Changing a minibinder against a Tunavirinae DUF3850 protein

The target is the DUF3850 domain-containing protein from Tunavirinae.

Target sequence: MKRKQHDLKIEPVHFFGVQMGGKKAEFRLNDRDFQEGDVLRLREWHYGDYTGREVSVLITDVTDVTKYINRANADTHNGNNFVMLSFNILPGTLCNKVYV

Starting binder: SKYLRLFFSINKKLADLIKSGMDPDEAAEILSKVIRDSIAELKEEAGGDEEERARAQLAEDMLLDLVKMHAKHAKKHGTIAEVDPSGFQ

Every structure here, and every gain, loss or tie, is a computational estimate rather than a measurement.

The binder's F7, in its first helix, rests against P12, V13 and F16 on a target helix. Does F7V make the binder stickier in the predictions?

Result: No, it is predicted to be far less sticky. The complex cannot be placed with confidence. Valine is also hydrophobic, but is probably too short to cover this patch.

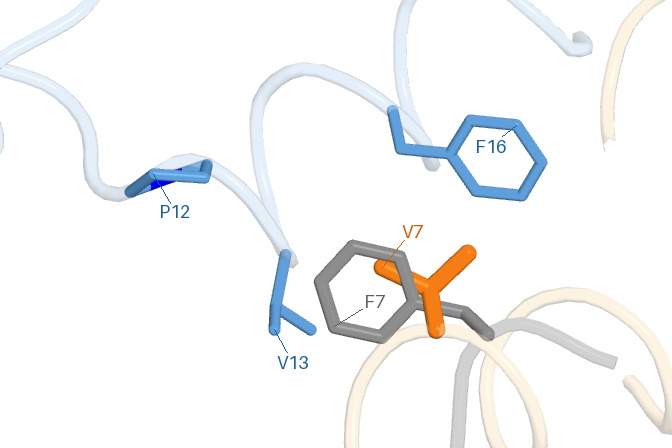
F7V beside target P12, V13 and F16, with the old side chain in gray, the new one in orange and the target's residues in blue. Each close-up shows one of several predicted models, with close polar atoms joined by dashes; the text counts only contacts that most of the models share.

F7M gives the same position, facing target P12, V13 and F16, a longer, flexible side chain. Would this variant be a stronger or a weaker candidate?

Result: Weaker, the prediction suggests, though less drastically than with valine. The pose is again uncertain. Methionine may restore some reach without supplying the flat face of a ring.

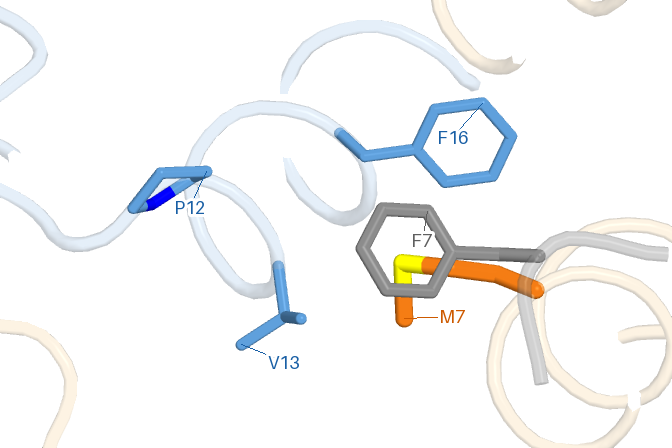
F7M with target P12, V13 and F16.

The binder's V83 lies in a loop and touches target V13. Is V83F predicted to be a better binder, a worse one, or equivalent?

Result: A much worse binder, as modelled. No reliable arrangement emerges, so crowding by the bulky ring is only a possible explanation.

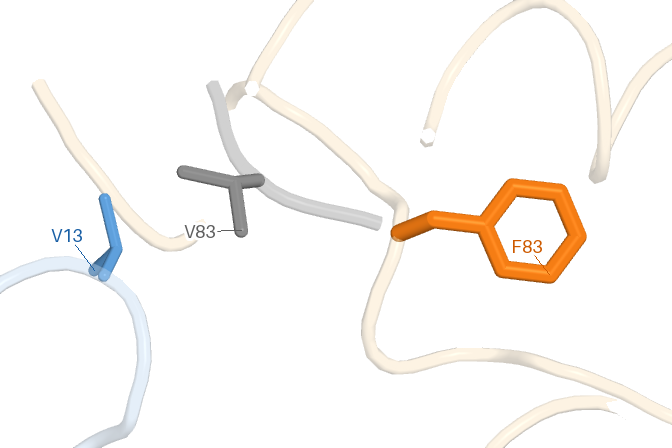
V83F near target V13, with the variant laid onto the earlier design's pose.

L4F/F88M changes a first-helix leucine that meets target G21 and a loop phenylalanine that meets target V13 and H14. Does this variant show enhanced predicted affinity over the best design so far?

Result: No, it is greatly diminished. The binder has no dependable placement. Either the added ring or the lost one could be responsible.

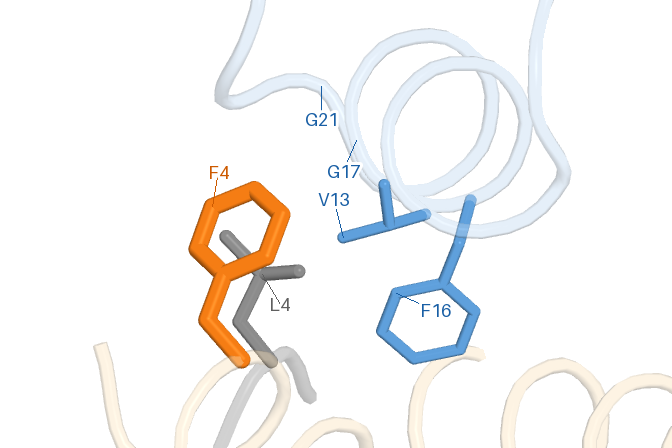
L4F with target V13, F16, G17 and G21.

The binder's loop residue A81 lies against target Y47 and hydrogen-bonds to it through its backbone. Is A81E expected to make the binder stickier?

Result: Yes, stickier in the prediction, and A81E is carried forward. E81 keeps both interactions with Y47 but sits near the like-charged target E11, while binder M62 loses a backbone hydrogen bond to target R53. These contacts do not explain the gain.

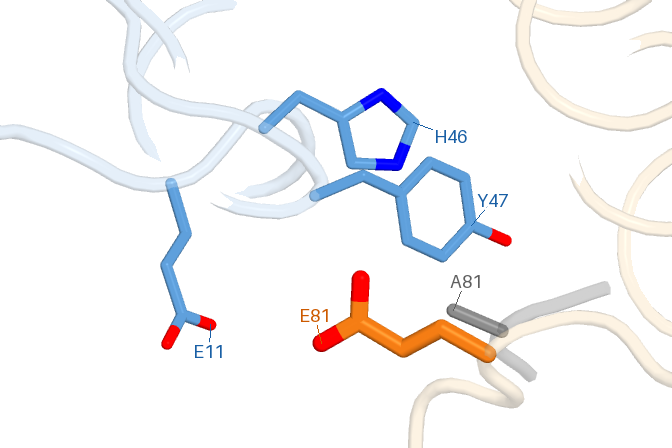
A81E with target E11, H46 and Y47.

F7A trims the binder's ring over target P12, V13 and F16 to a methyl group. Would that give a stronger or a weaker candidate?

Result: Far weaker, by the prediction, with no trustworthy pose. Like valine, alanine probably leaves much of the hydrophobic patch uncovered.

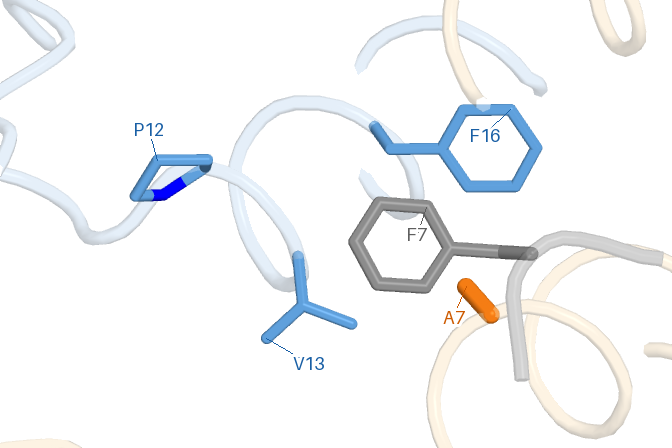
F7A with target P12, V13 and F16.

M62, in the binder's third helix, reaches target F15, F16, Q19 and R53. Evaluate M62I: is it modelled as a better binder, a worse one, or equivalent?

Result: Equivalent in the model, so methionine stays. I62 touches only F16 and R53, and binder L58 loses contact with target N96. Methionine's extra reach apparently adds little.

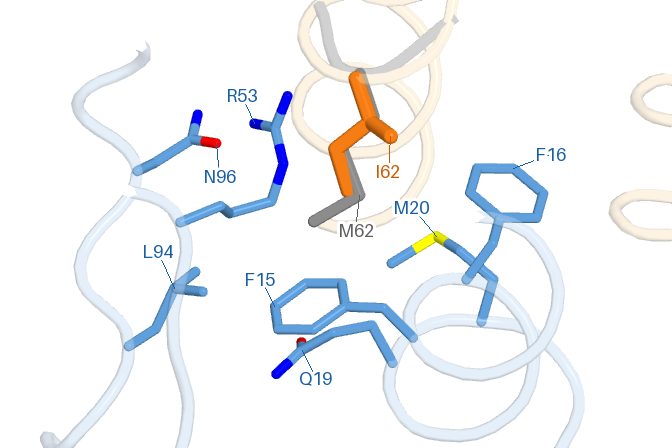
M62I with target F15, F16, Q19 and R53 among the surrounding residues.

L4Q/F7I puts a polar side chain where the binder meets target G21, and a branched one where it meets target P12, V13 and F16. Is computed affinity enhanced?

Result: No, it is sharply diminished, and the docking is uncertain. The loss fits the other replacements of F7, although L4Q may also contribute.

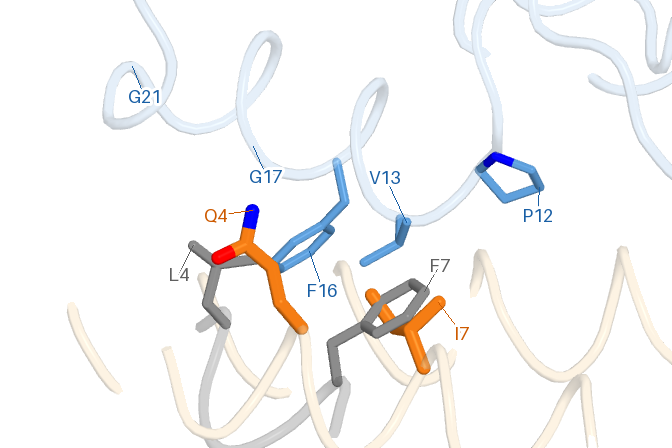
L4Q/F7I with target P12, V13, F16, G17 and G21.

The binder's third-helix M69 contacts target H46, T51 and V98, while its loop residue I80 only grazes target Y47. Does M69Y/I80L make it stickier in the predictions?

Result: No, it is predicted to be much less sticky. No convincing pose is found. A rigid tyrosine may not fit where methionine bends, but the effect of I80L cannot be separated.

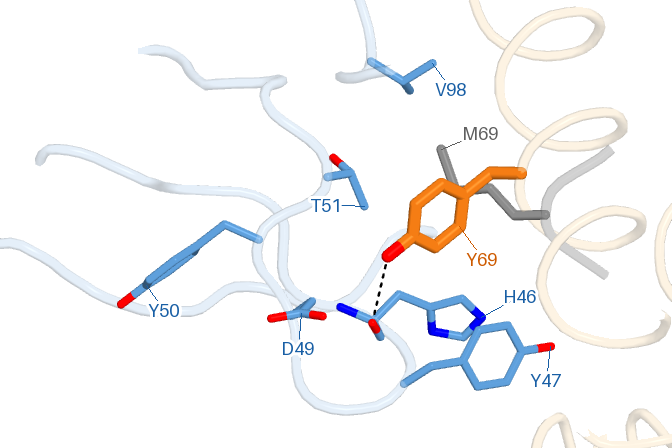
M69Y with target H46, Y47, T51 and V98 among the surrounding residues.

M62L/M69G replaces the binder methionine facing target F15, F16, Q19 and R53, and the one facing target H46, T51 and V98. Is this a stronger or a weaker candidate?

Result: A far weaker one in the model, with an unresolved placement. Since position 62 tolerates isoleucine, suspicion falls on G69, which removes a side chain and may loosen the helix. Neither change is tested alone, however.

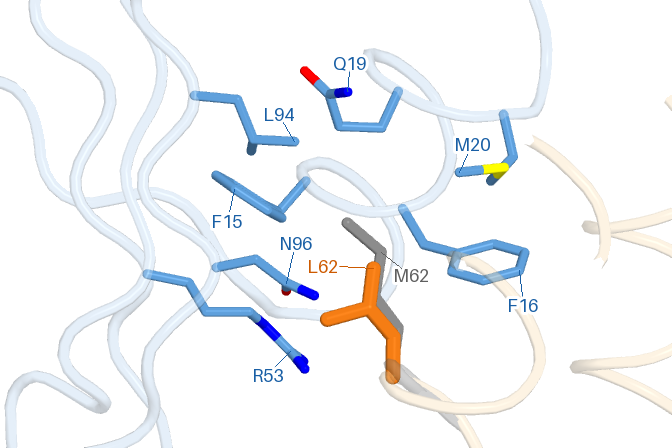
M62L near target F15, F16, Q19 and R53, with the variant laid onto the earlier design's pose.

In the binder's third helix, L58 touches target M20, L94 and N96, and M69 touches target H46, T51 and V98. Is L58I/M69L predicted to be better, worse or equivalent?

Result: A worse predicted binder. I58 loses N96, and L69 only brushes target Y47 and T51. Binder H70 and E81 gain contact with H46, and binder M62 regains its backbone bond to target R53, but this apparently does not make up for the looser packing.

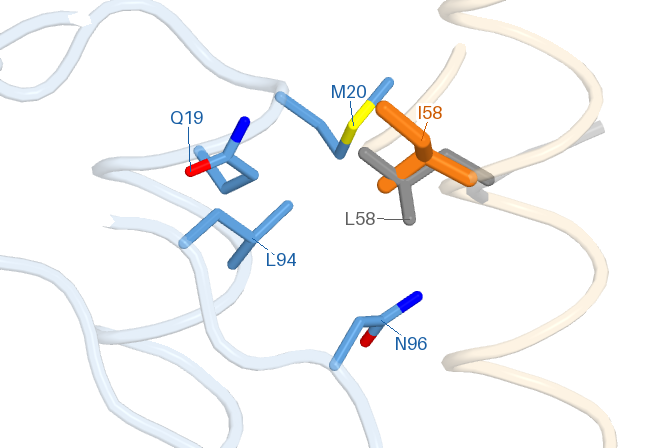
L58I with target Q19, M20, L94 and N96.

The binder's E81 lies against target Y47, bonds to it through the backbone, and sits near negatively charged target E11. Does E81L enhance predicted affinity?

Result: No, it is comparable, and glutamate stays. L81 keeps the Y47 interactions without the charge conflict, while binder R55 loses contact with target M20. The tie suggests that the earlier gain over alanine owes more to side-chain size than to charge.

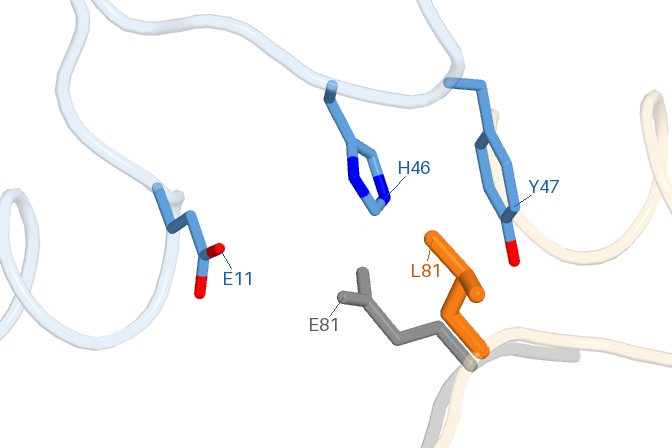
E81L with target E11, H46 and Y47.

In the binder's third helix, A59 sits against target F16 and M20, and D61 lightly touches target R53 and N96. Is A59E/D61N expected to be stickier?

Result: No, it is expected to be far less sticky, and its pose is unreliable. A larger, charged side chain plausibly fits poorly against the hydrophobic F16 and M20, though D61N may share the blame.

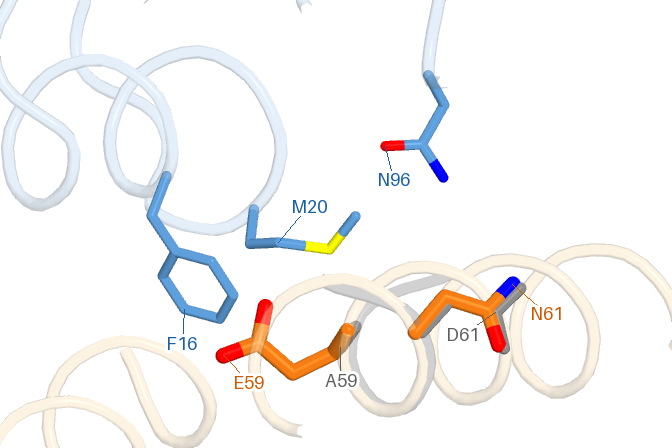
A59E/D61N near target F16, M20 and N96, with the variant laid onto the earlier design's pose.

On the same binder helix, D65 now forms a salt bridge with target R53 and touches target V98, while H70 lies against target Y47 and hydrogen-bonds to it. Would D65G/H70D be a stronger or a weaker candidate?

Result: Stronger, the prediction suggests, and both changes join A81E in the best design so far. D70 hydrogen-bonds to target H46 as well as Y47, and binder E81 also touches and bonds to H46. G65 loses the salt bridge. Binder M62 trades packing against R53 for a backbone bond to it, and binder L58 leaves target N96. The richer network around H46 may outweigh the losses, but neither change can be credited alone.

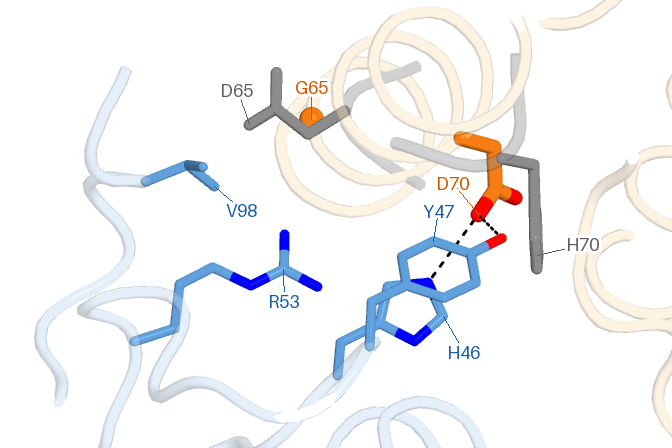
D65G/H70D with target H46, Y47, R53 and V98.

The binder's M62 now touches target F15, F16, Q19 and M20, with a backbone hydrogen bond to target R53. How is M62Y predicted to compare: better, worse or equivalent?

Result: A better predicted binder, and M62Y is kept. Y62 contacts F15, F16, Q19, R53 and target E44, retains the backbone bond, and adds hydrogen bonds to E44 and the backbone of target P12. Binder L4 and L58 lose contact with target G21 and M20, respectively. Tyrosine probably suits this mixed pocket because its ring covers hydrophobic surface while its hydroxyl finds polar partners, which methionine and isoleucine cannot offer in the same way.

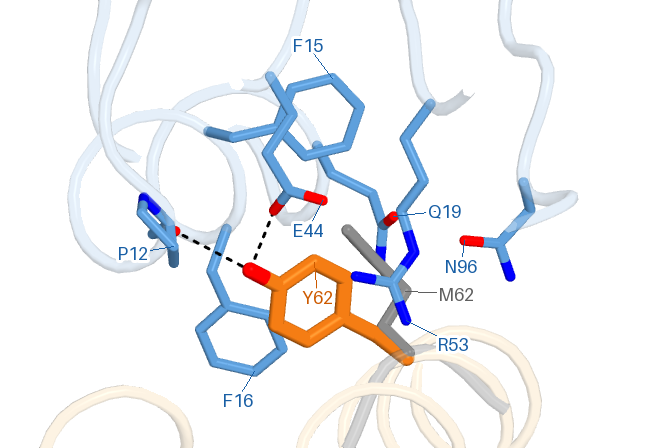
M62Y with target P12, F15, F16, Q19, E44 and R53.

Y3F/Y62R changes the binder's first-helix tyrosine, resting on target F16 and M20, and the tyrosine bonded to target E44 and P12. Does this enhance computed affinity?

Result: No, it is greatly diminished. F3 keeps the same partners. R62 forms a salt bridge with E44, but loses the P12 bond and contact with target F15, and brings positive charge close to target R53. Contact with M20 also passes from binder R55 to L58. Y62R looks the likelier cause, though it is not isolated.

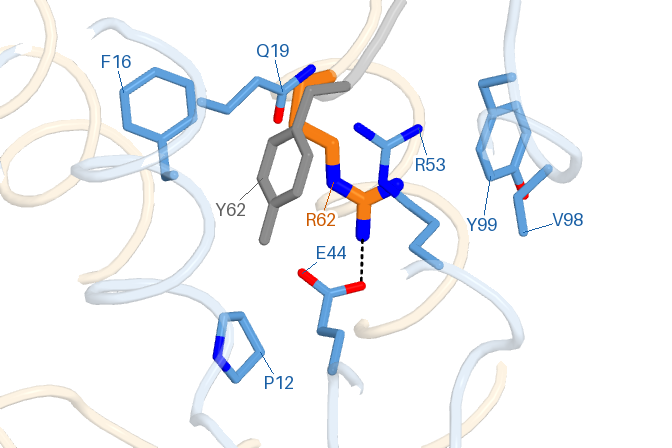
Y62R with target P12, F16, Q19, E44 and R53.

The binder's third-helix L63 touches target F16, and its loop residue I80 skims target Y47. Does L63V/I80W make the modelled binder stickier?

Result: No, it is predicted to be less sticky. Both positions keep their partners, so the contacts offer no explanation. Valine's weaker preference for helices is one possibility.

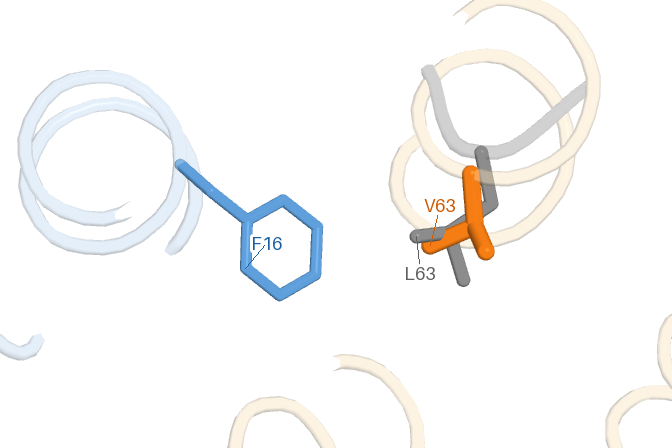
L63V with target F16.

The best design overall carries M62Y/D65G/H70D/A81E. It is predicted to bind far better than the starting design, and its interface is modelled with confidence.

Final binder: SKYLRLFFSINKKLADLIKSGMDPDEAAEILSKVIRDSIAELKEEAGGDEEERARAQLAEDYLLGLVKMDAKHAKKHGTIEEVDPSGFQ

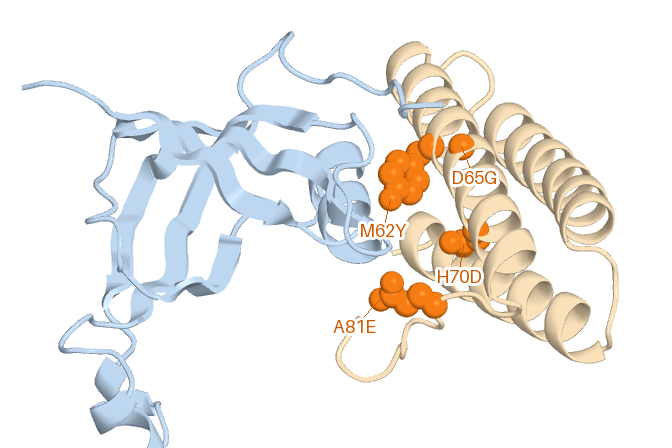
The whole final complex, with the target in pale blue, the binder in pale orange and the side chains that differ from the start as orange spheres.

The predictions favor hydrophobic cover for the target helix bearing P12, V13, F16 and M20. Binder F7 is the clearest requirement, since every non-aromatic replacement tried does worse. Binder Y3, F8, A59, L63, L66, V83 and F88 complete this surface. Phenylalanine at 83 is disfavored and, on the evidence of a paired change, a charged side chain at 59 may be too.

At binder position 62, the predictions favor tyrosine, with a ring for target F15 and F16 and a hydroxyl for target E44 and the P12 backbone. Arginine there, beside target R53, looks best avoided.

Around target H46 and Y47, they favor hydrogen bonding from binder D70, tested only together with G65, and glutamate or leucine over alanine at binder position 81. Keeping binder M69 against target H46, T51 and V98 seems prudent, as every variant replacing it does worse, though each carries another change. Salt bridges alone are a poor guide here: one predicted improvement gives one up, and a variant that gains one fares far worse.